The site on this secreted protein posed a problem of mixed chemistry. Its strands carried aromatic and aliphatic side chains, while the adjoining loops were rich in polar groups. A binder had to cover nonpolar surface without stripping water from polar atoms and leaving them unpaired.

Target sequence: MKALVLFLCAFSTAAIADSQCGPFHLGTSEKNDGWARINGAKPESQKFTFLKAKDDYDNVKMQWMVPTNSPGHWYGMDYVKKDGKAILNVQLVQANMNAPRVYGTYDCKKVN

Starting nanobody (VHH) sequence: QVQLVESGGGLVQPGGSLRLSCAASGFSFSSSNVLNVGWFRQAPGQGLEAVAAINVEVGLTYYADSVKGRFTISRDNSKNTLYLQMNSLRAEDTAVYYCAAELPSSSSSGLYLDYWGQGTLVTVSS

In silico complex, binder last:
Amino acid sequence: MKALVLFLCAFSTAAIADSQCGPFHLGTSEKNDGWARINGAKPESQKFTFLKAKDDYDNVKMQWMVPTNSPGHWYGMDYVKKDGKAILNVQLVQANMNAPRVYGTYDCKKVN
Amino acid sequence: QVQLVESGGGLVQPGGSLRLSCAASGFSFSSSNVLNVGWFRQAPGQGLEAVAAINVEVGLTYYADSVKGRFTISRDNSKNTLYLQMNSLRAEDTAVYYCAAELPSSSSSGLYLDYWGQGTLVTVSS
């Protein structure tokens, strides 16, 4: 019987294990497909970067483009963890160059 | 029918405070059909300036540099009302203040927002 190896599917999101960052809940799917869930939404893009050394999960950056509840608009997000302490920077990304640029910055807390 | 109605303007001395209200009817500030709501102003002989805005879904904000620390945007979704608390008012804050809403399909050019109120005059006399 061949066991399905699931360890590789989880490696990109293990660093954010259920966190609350202001109005945003950061989690994973039930099957842990390697993608974050931001208030339940799967990002359209996800990038993971070690900030200090390979496999140093206390010093990481994750970048997302997450759909809003308004189609055709996204939250651009930078999740930055330094020495185990995380913040989330969020900006609304839209095509209207003359619209005010709304943003927010939130401290993140793990949810047990 | 969609309406935005501003209130709370008036004459105030420098250093004073006012709270502007914007009551919406015909749509909800909590709906996915509204991206941002905000306050804009136009002083005599000047162009239109964005003062403060808030993203409807999650509450991301914008403040013009000229009002940061003095003005606070807020909303009450149960009353479908947007507020602008204006503290430490200055003569240069004298303007007509407009409430406006941006739909997701707004043009990327110009200052065309989809819904506008008729404005409320704020005069700061020195």
């Amino acid at each position: 019987m061949k066991a399905l190896v699931l360890f590789l599917c989880a490696f990109s999101t293990a660093a954010i294990a259920d966190s609350q960052c202001g109005p945003f809940h950061l989690g994973t799917s039930e099957k842990n497909d390697g993608w974050a869930r931001i208030n339940g939404a799967k990002p359209e893009s996800q990038k993971f970067t070690f900030l200090k050394a390979k496999d140093d999960y206390d010093n990481v950056k994750m970048q997302w483009m997450v759909p809003t509840n308004s189609p055709g608009h996204w939250y651009g997000m930078d999740y930055v963890k330094k020495d185990g302490k995380a913040i989330l920077n969020v900006q609304l990304v839209q095509a209207n160059m003359n619209a005010p640029r709304v943003y927010g910055t939130y401290d993140c807390k793990k949810v047990n | 029918q969609v309406q935005l109605v501003e209130s709370g303007g008036g004459l105030v001395q420098p250093g004073g405070s006012l709270r502007l209200s914007c009551a919406a009817s015909g749509f909800s500030f909590s709906s996915s059909n509204v991206l941002n709501v905000g306050w804009f102003r136009q002083a005599p002989g000047q162009g239109l300036e964005a003062v403060a805005a808030i993203n409807v879904e999650v509450g991301l904000t914008y403040y013009a540099d000229s009002v940061k620390g003095r003005f606070t945007i807020s909303r009450d979704n149960s009353k479908n009302t947007l507020y602008l608390q204006m503290n430490s008012l200055r003569a240069e804050d004298t303007a007509v203040y407009y409430c406006a809403a941006e739909l997701p399909s707004s043009s990327s050019s110009g200052l065309y927002l989809d819904y506008w109120g008729q404005g409320t005059l704020v005069t700061v006399s020195s």

Every structure and effect reported here came from computational modelling of the interface, and none was measured. Residues were numbered sequentially along each chain, without an antibody numbering scheme. Each mutant carried one change to the binder and was compared with the parent sequence, the best design at that point.

## Val58 to Leu

In CDR2, Val58 rested against target Pro23, Phe24 and Tyr75. Changing it to Leu made predicted affinity fall sharply. The mutant could not be placed reliably on the target, suggesting that the longer side chain did not fit beside the aromatic rings.

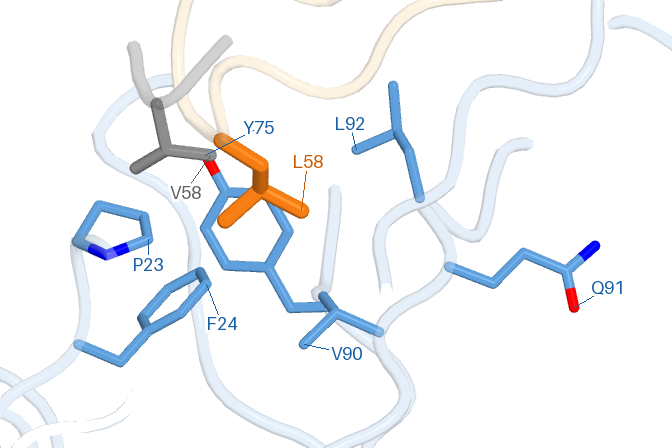
Val58 to Leu is overlaid on the parent pose, with the old side chain gray, the new one orange and target residues, including Pro23, Phe24 and Tyr75, blue. In every panel, a dashed line is a polar contact in that particular model; a bond that most other predictions lack is treated as absent in the text.

## Tyr62 to Asn

Asn replaced Tyr62, a CDR2 residue lying along target loop residues Pro100, Arg101 and Val102. The change was predicted to weaken binding greatly, and no dependable complex emerged. A small amide probably could not cover the loop as the ring had.

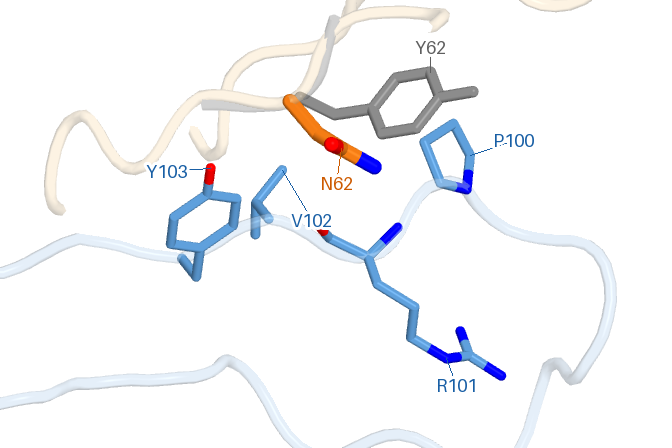
Tyr62 to Asn is overlaid on the parent pose near target Pro100, Arg101 and Val102.

## Ser108 to Tyr

Ser108 in CDR3, which had no persistent target contact, was changed to Tyr. Predicted affinity fell steeply, and the binding mode became uncertain. No lost contact explained this, although a bulky ring may have disturbed the loop.

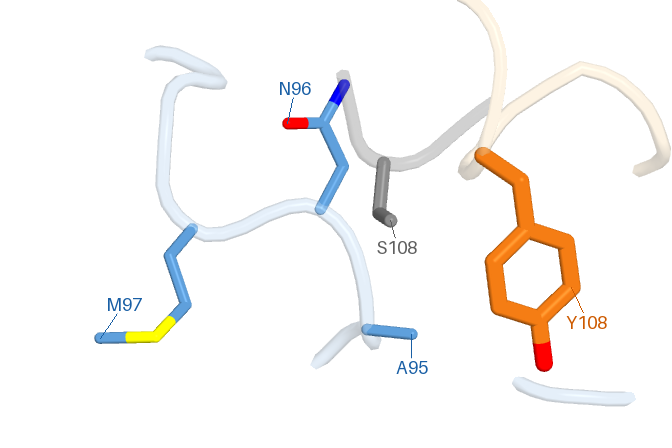
Ser108 to Tyr is shown with target Ala95, Asn96 and Met97.

## Leu60 to Phe

Leu60 in CDR2 sat among target Tyr75, Val90, Leu92, Val102, Tyr103 and Tyr106, mostly strand residues. With Phe in its place, predicted affinity fell markedly. The complex was poorly defined, possibly because this hydrophobic patch could not accommodate a larger, rigid ring.

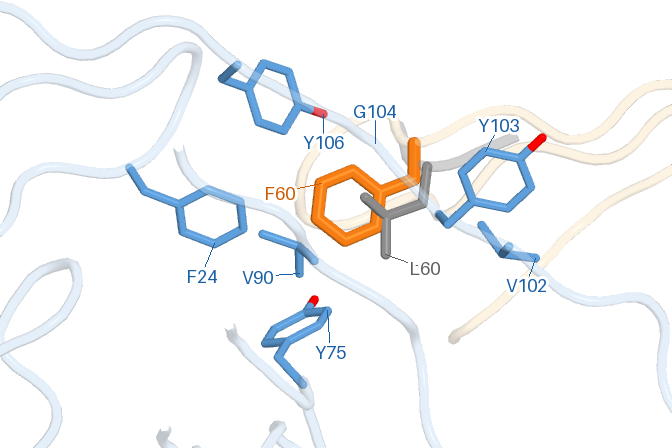
Leu60 to Phe is shown with target residues including Tyr75, Val90, Val102 and Tyr106.

## Leu111 to Gln

Gln was substituted for Leu111, a CDR3 residue that only grazed target Asn98. A large fall in predicted affinity followed, with no trustworthy placement of the binder. So marginal a contact did not account for the loss.

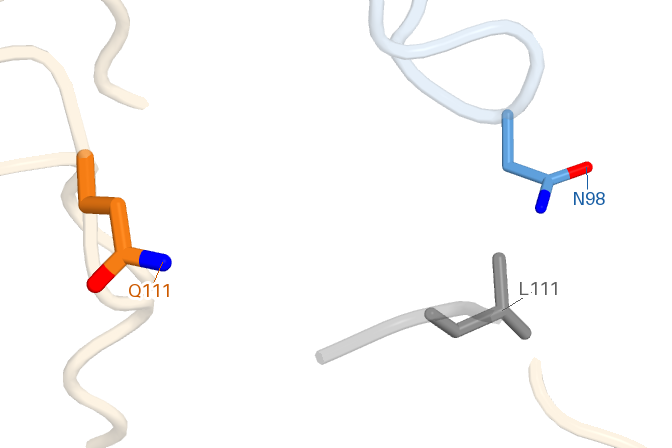
Leu111 to Gln is overlaid on the parent pose beside target Asn98.

## Ser109 to Asn

Ser109 in CDR3 lacked a consistent partner on the target. Its change to Asn was predicted to weaken binding severely and left the binder's position unresolved. The contacts offered no explanation.

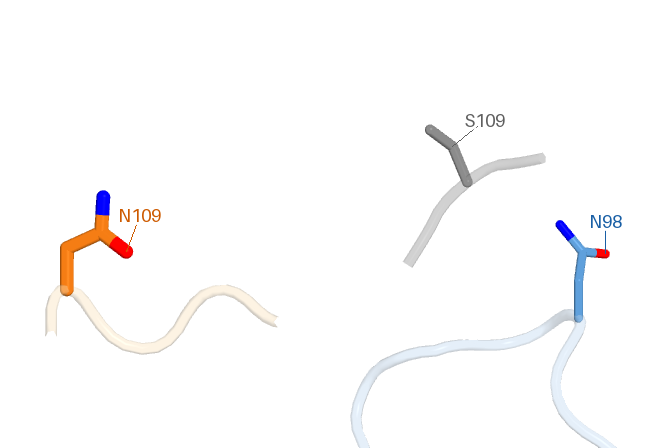
Ser109 to Asn is overlaid on the parent pose near target Asn98.

## Pro104 to Ser

Pro104 in CDR3, which lightly brushed target Ser70, was changed to Ser. Predicted affinity rose sharply, and this mutant became the parent sequence. Ser104 formed a hydrogen bond to target Ser70. The gain plausibly came from giving that polar loop residue a partner, and perhaps from freeing the backbone of proline's ring constraint.

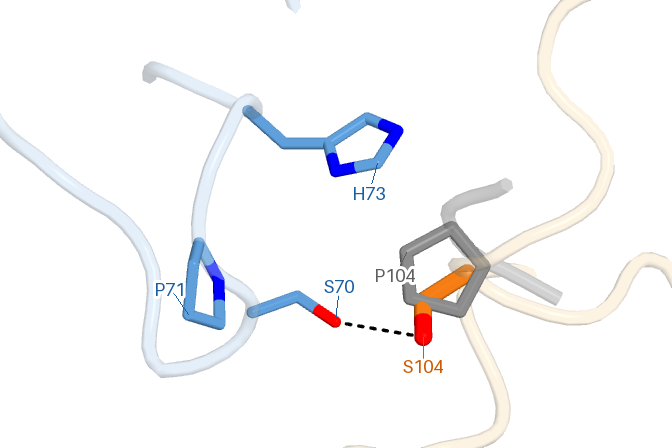
Pro104 to Ser is shown with target Ser70, Pro71 and His73.

## Tyr62 to Glu

Glu replaced Tyr62, which still lay against target Pro100, Arg101 and Val102. Predicted affinity fell far below that of the parent sequence, and no reliable arrangement was found. Any attraction to target Arg101 apparently failed to offset the loss of the ring.

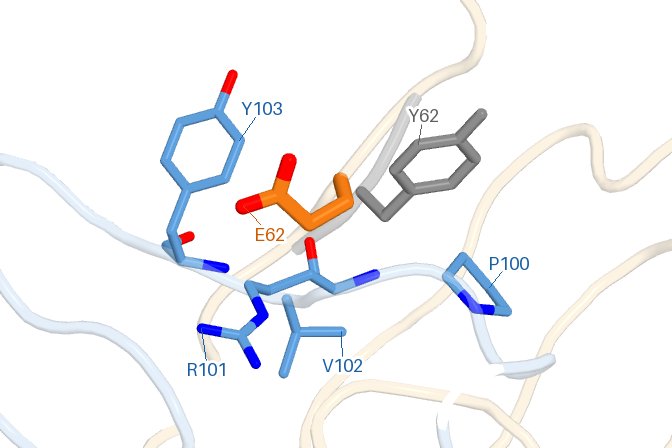
Tyr62 to Glu is overlaid on the parent pose near target Pro100, Arg101 and Val102.

## Glu57 to Asp

Glu57 in CDR2 packed against target Thr68, Asn69 and Tyr75, hydrogen bonding to Tyr75 and the Asn69 backbone. Shortening it to Asp was predicted to weaken binding greatly. Asp57 kept only the bond to Tyr75. Binder Ser32 also lost its contacts with target Asn69 and Ser70, although the backbone of binder Ser109 gained a bond to target Asn96. With charge unchanged, the likely cause was insufficient reach.

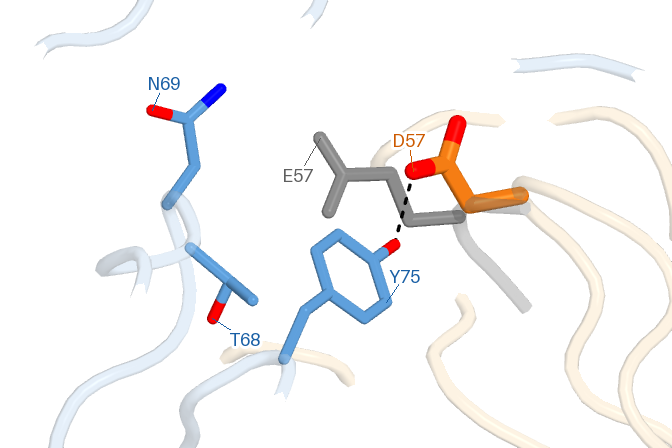
Glu57 to Asp is shown with target Thr68, Asn69 and Tyr75.

## Tyr62 to Met

Tyr62, in contact with target Pro100 through Val102, was next changed to Met. Predicted affinity fell steeply, and the modelled complex was unreliable. Together with the Asn and Glu mutants, this suggested that the target loop favored a broad, flat ring, and that hydrophobicity alone was insufficient.

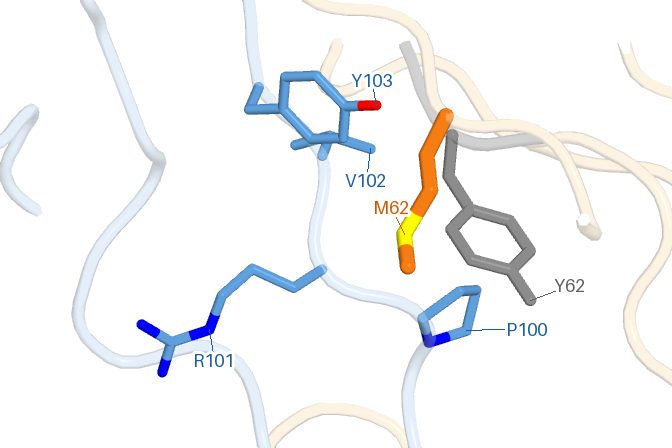
Tyr62 to Met is overlaid on the parent pose near target Pro100, Arg101 and Val102.

## Leu60 to Asn

Asn took the place of Leu60 in the patch around target Val90, Leu92 and Val102. The change was predicted to weaken binding severely, with no well-defined complex. Asn resembles Leu in shape, so the cost probably lay in burying a polar amide among nonpolar side chains.

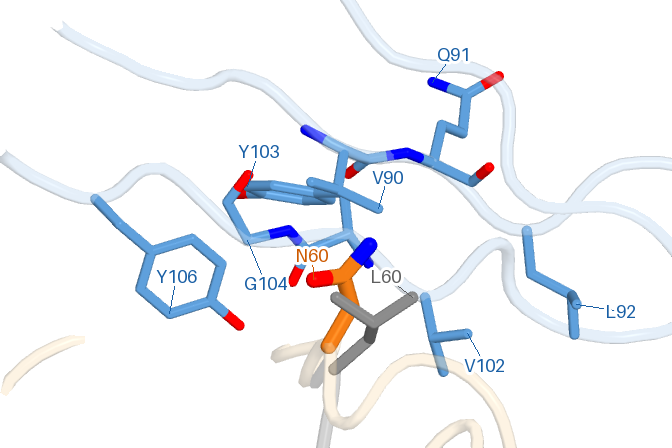
Leu60 to Asn is overlaid on the parent pose near target Val90, Leu92, Val102 and Tyr106.

## Val58 to Trp

Val58, still against target Pro23, Phe24 and Tyr75, was changed to Trp. There was a large fall in predicted affinity, and the binder had no clear placement. As with Leu, the larger side chain seemed to exceed the available space.

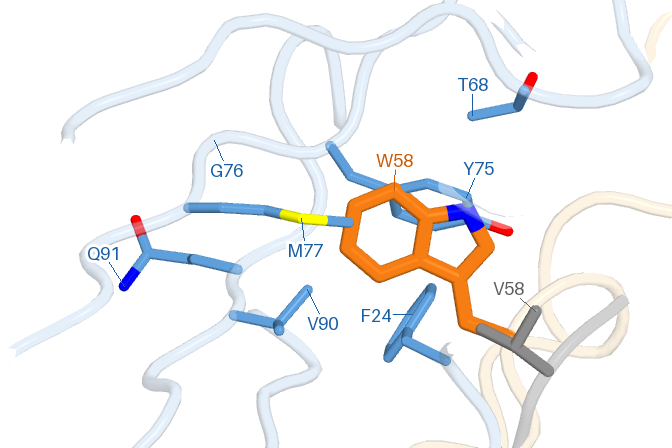
Val58 to Trp is overlaid on the parent pose near target Phe24, Tyr75 and Val90.

## Gly59 to Tyr

Tyr replaced Gly59, a CDR2 residue with no lasting target contact. Predicted affinity fell sharply, and the interface could not be modelled with confidence. Glycine permits backbone angles that other residues disfavor, so it may have served to position binder Val58 and Leu60.

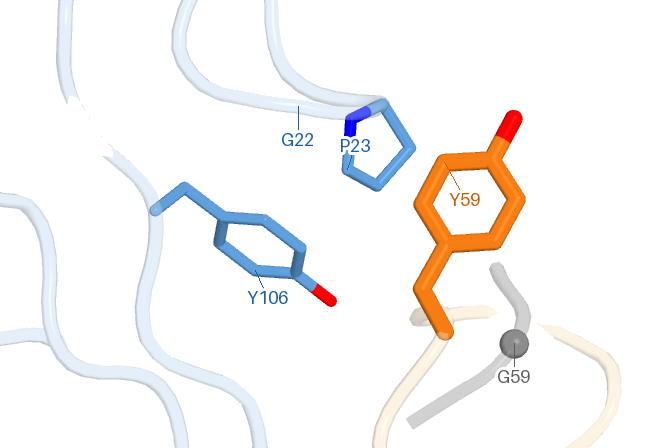
Gly59 to Tyr is overlaid on the parent pose near target Gly22, Pro23 and Tyr106.

## Leu111 to Asn

Leu111, now in glancing contact with target Asn96, was changed to Asn. This was predicted to strengthen binding and was carried forward with Ser104. Asn111 itself still only skimmed Asn96. However, the backbones of binder Ser107 and Gly110 gained hydrogen bonds to that residue, and binder Tyr112 gained one to the backbone of target Asn98. Framework Phe40 lost contact with target Pro100. The benefit was probably indirect, through a rearranged CDR3. Polarity alone was an unlikely cause, since Gln had fared badly here, albeit in an earlier parent sequence.

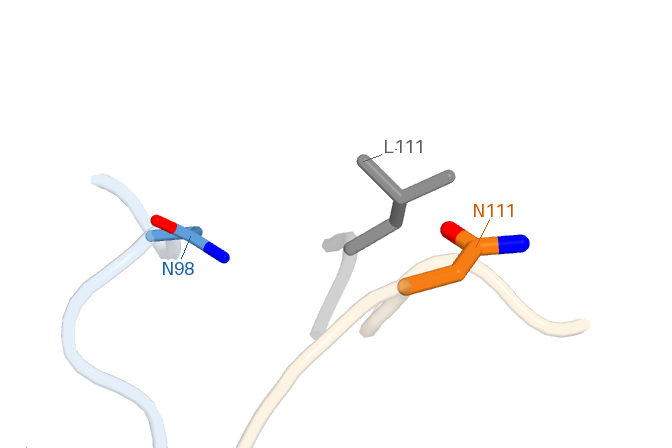
Leu111 to Asn is shown with target Asn98.

## Thr61 to Ile

Thr61 in CDR2 shared a backbone-to-backbone hydrogen bond with target Tyr103. On its change to Ile, predicted affinity fell markedly, and the binding geometry became uncertain. Ile could in principle make the same bond, so the smaller, polar Thr may have helped hold the backbone in place.

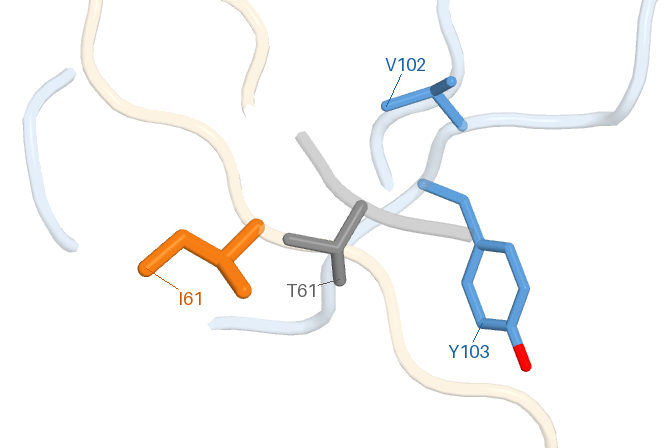
Thr61 to Ile is shown with target Val102 and Tyr103.

## Leu60 to Ile

Leu60, whose target contacts now included Gln91 as well as the hydrophobic patch, was changed to its isomer Ile. This was predicted to weaken binding greatly, and no convincing complex resulted. Taken with Phe and Asn, the outcome implied that the patch selected for side-chain shape as well as size and hydrophobicity.

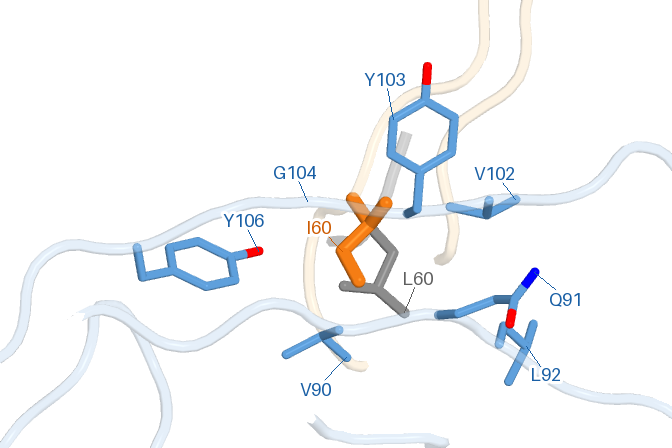
Leu60 to Ile is shown with target residues including Val90, Gln91, Leu92 and Val102.

## Leu113 to Tyr

Tyr replaced Leu113, a CDR3 residue that did not consistently reach the target. Predicted affinity rose, and the change joined Ser104 and Asn111 in the parent sequence. Tyr113 lay against target Pro100, as did binder Phe40 once more, while binder Asn36 and Glu102 gained hydrogen bonds to target Gln94. Backbone bonds were lost from binder Ser107 to target Asn96, and from binder Gly110 to target Asn96 and Asn98. Aromatic rings pack well against proline, and this contact, with the bonds to Gln94, likely outweighed the losses.

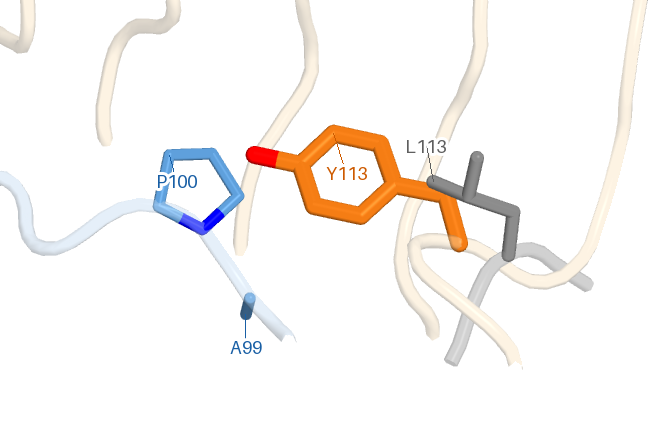
Leu113 to Tyr is shown with target Ala99 and Pro100.

## Asn36 to Gly

Asn36 in CDR1, hydrogen bonded to target Gln94, was changed to Gly. Predicted affinity fell steeply, leaving the binder's orientation in doubt. Loss of the amide and added backbone flexibility may both have contributed.

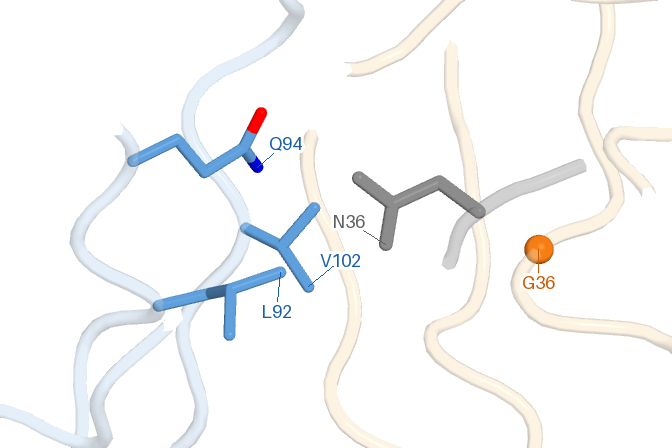
Asn36 to Gly is shown with target Leu92, Gln94 and Val102.

## Glu57 to Asp in a later parent sequence

Glu57 was again changed to Asp, now with Asn111 and Tyr113 present. It had packed against target Asn69 and Tyr75 and bonded to Tyr75 and the Asn69 backbone. Predicted affinity fell, by a smaller margin than before. Asp57 kept these bonds and the Asn69 packing and added a bond to the Asn69 side chain, but it no longer packed against Tyr75. Binder Asn36 lost its bond to target Gln94, while the backbone of binder Ser109 gained one to target Asn98. Both Asp mutants lost the Tyr75 packing, suggesting that the extra methylene of Glu mattered.

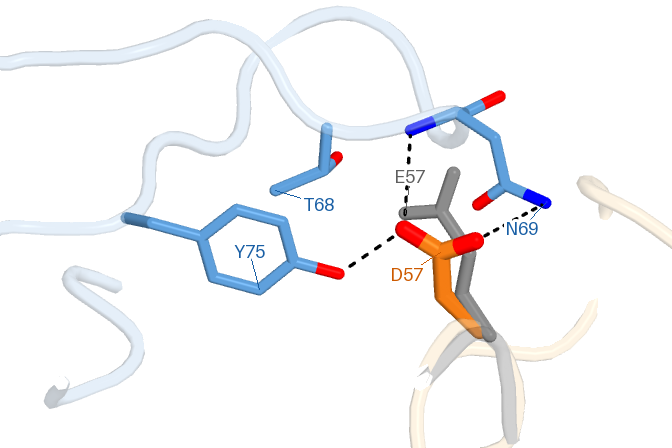
Glu57 to Asp is shown beside target Thr68, Asn69 and Tyr75.

## Final design and site preferences

The best design combined Pro104 to Ser, Leu111 to Asn and Leu113 to Tyr, and its predicted affinity was far above that of the start. Its interface was modelled with confidence.

Final sequence: QVQLVESGGGLVQPGGSLRLSCAASGFSFSSSNVLNVGWFRQAPGQGLEAVAAINVEVGLTYYADSVKGRFTISRDNSKNTLYLQMNSLRAEDTAVYYCAAELSSSSSSGNYYDYWGQGTLVTVSS

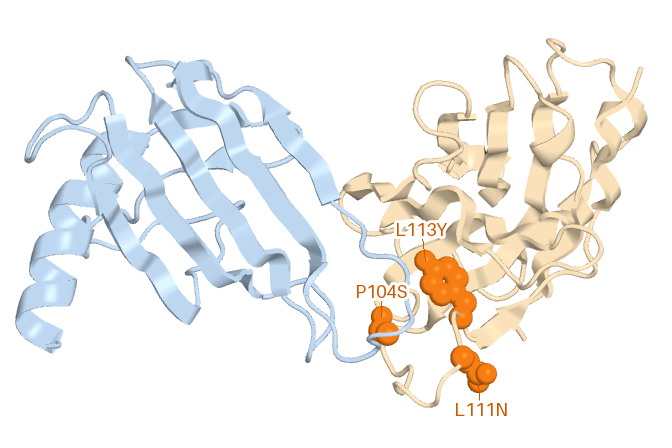
The final complex is shown with the target pale blue, the binder pale orange and side chains that differ from the start as orange spheres.

The predictions favored a closely fitted CDR2 as the core of the interface. This meant a long acidic Glu57 reaching target Asn69 and Tyr75, a compact Val58 beside target Phe24 and Tyr75, Gly59, and Leu60 on the hydrophobic patch. Thr61 paired with the backbone of target Tyr103, and aromatic Tyr62 covered target Pro100 through Val102.

Around that core, the predictions favored polar partners for the target's polar loops: binder Ser104 for Ser70, and binder Asn36 and Glu102 for Gln94. They also favored Asn at binder position 111 and a Tyr ring at 113 against target Pro100. The binder changes to avoid, on the same computed evidence, were shortening Glu57, enlarging Val58, Gly59, Ser108 or Ser109, altering the shape or polarity of Leu60, placing Ile at 61 or Gln at 111, and removing the Tyr62 ring or the Asn36 amide.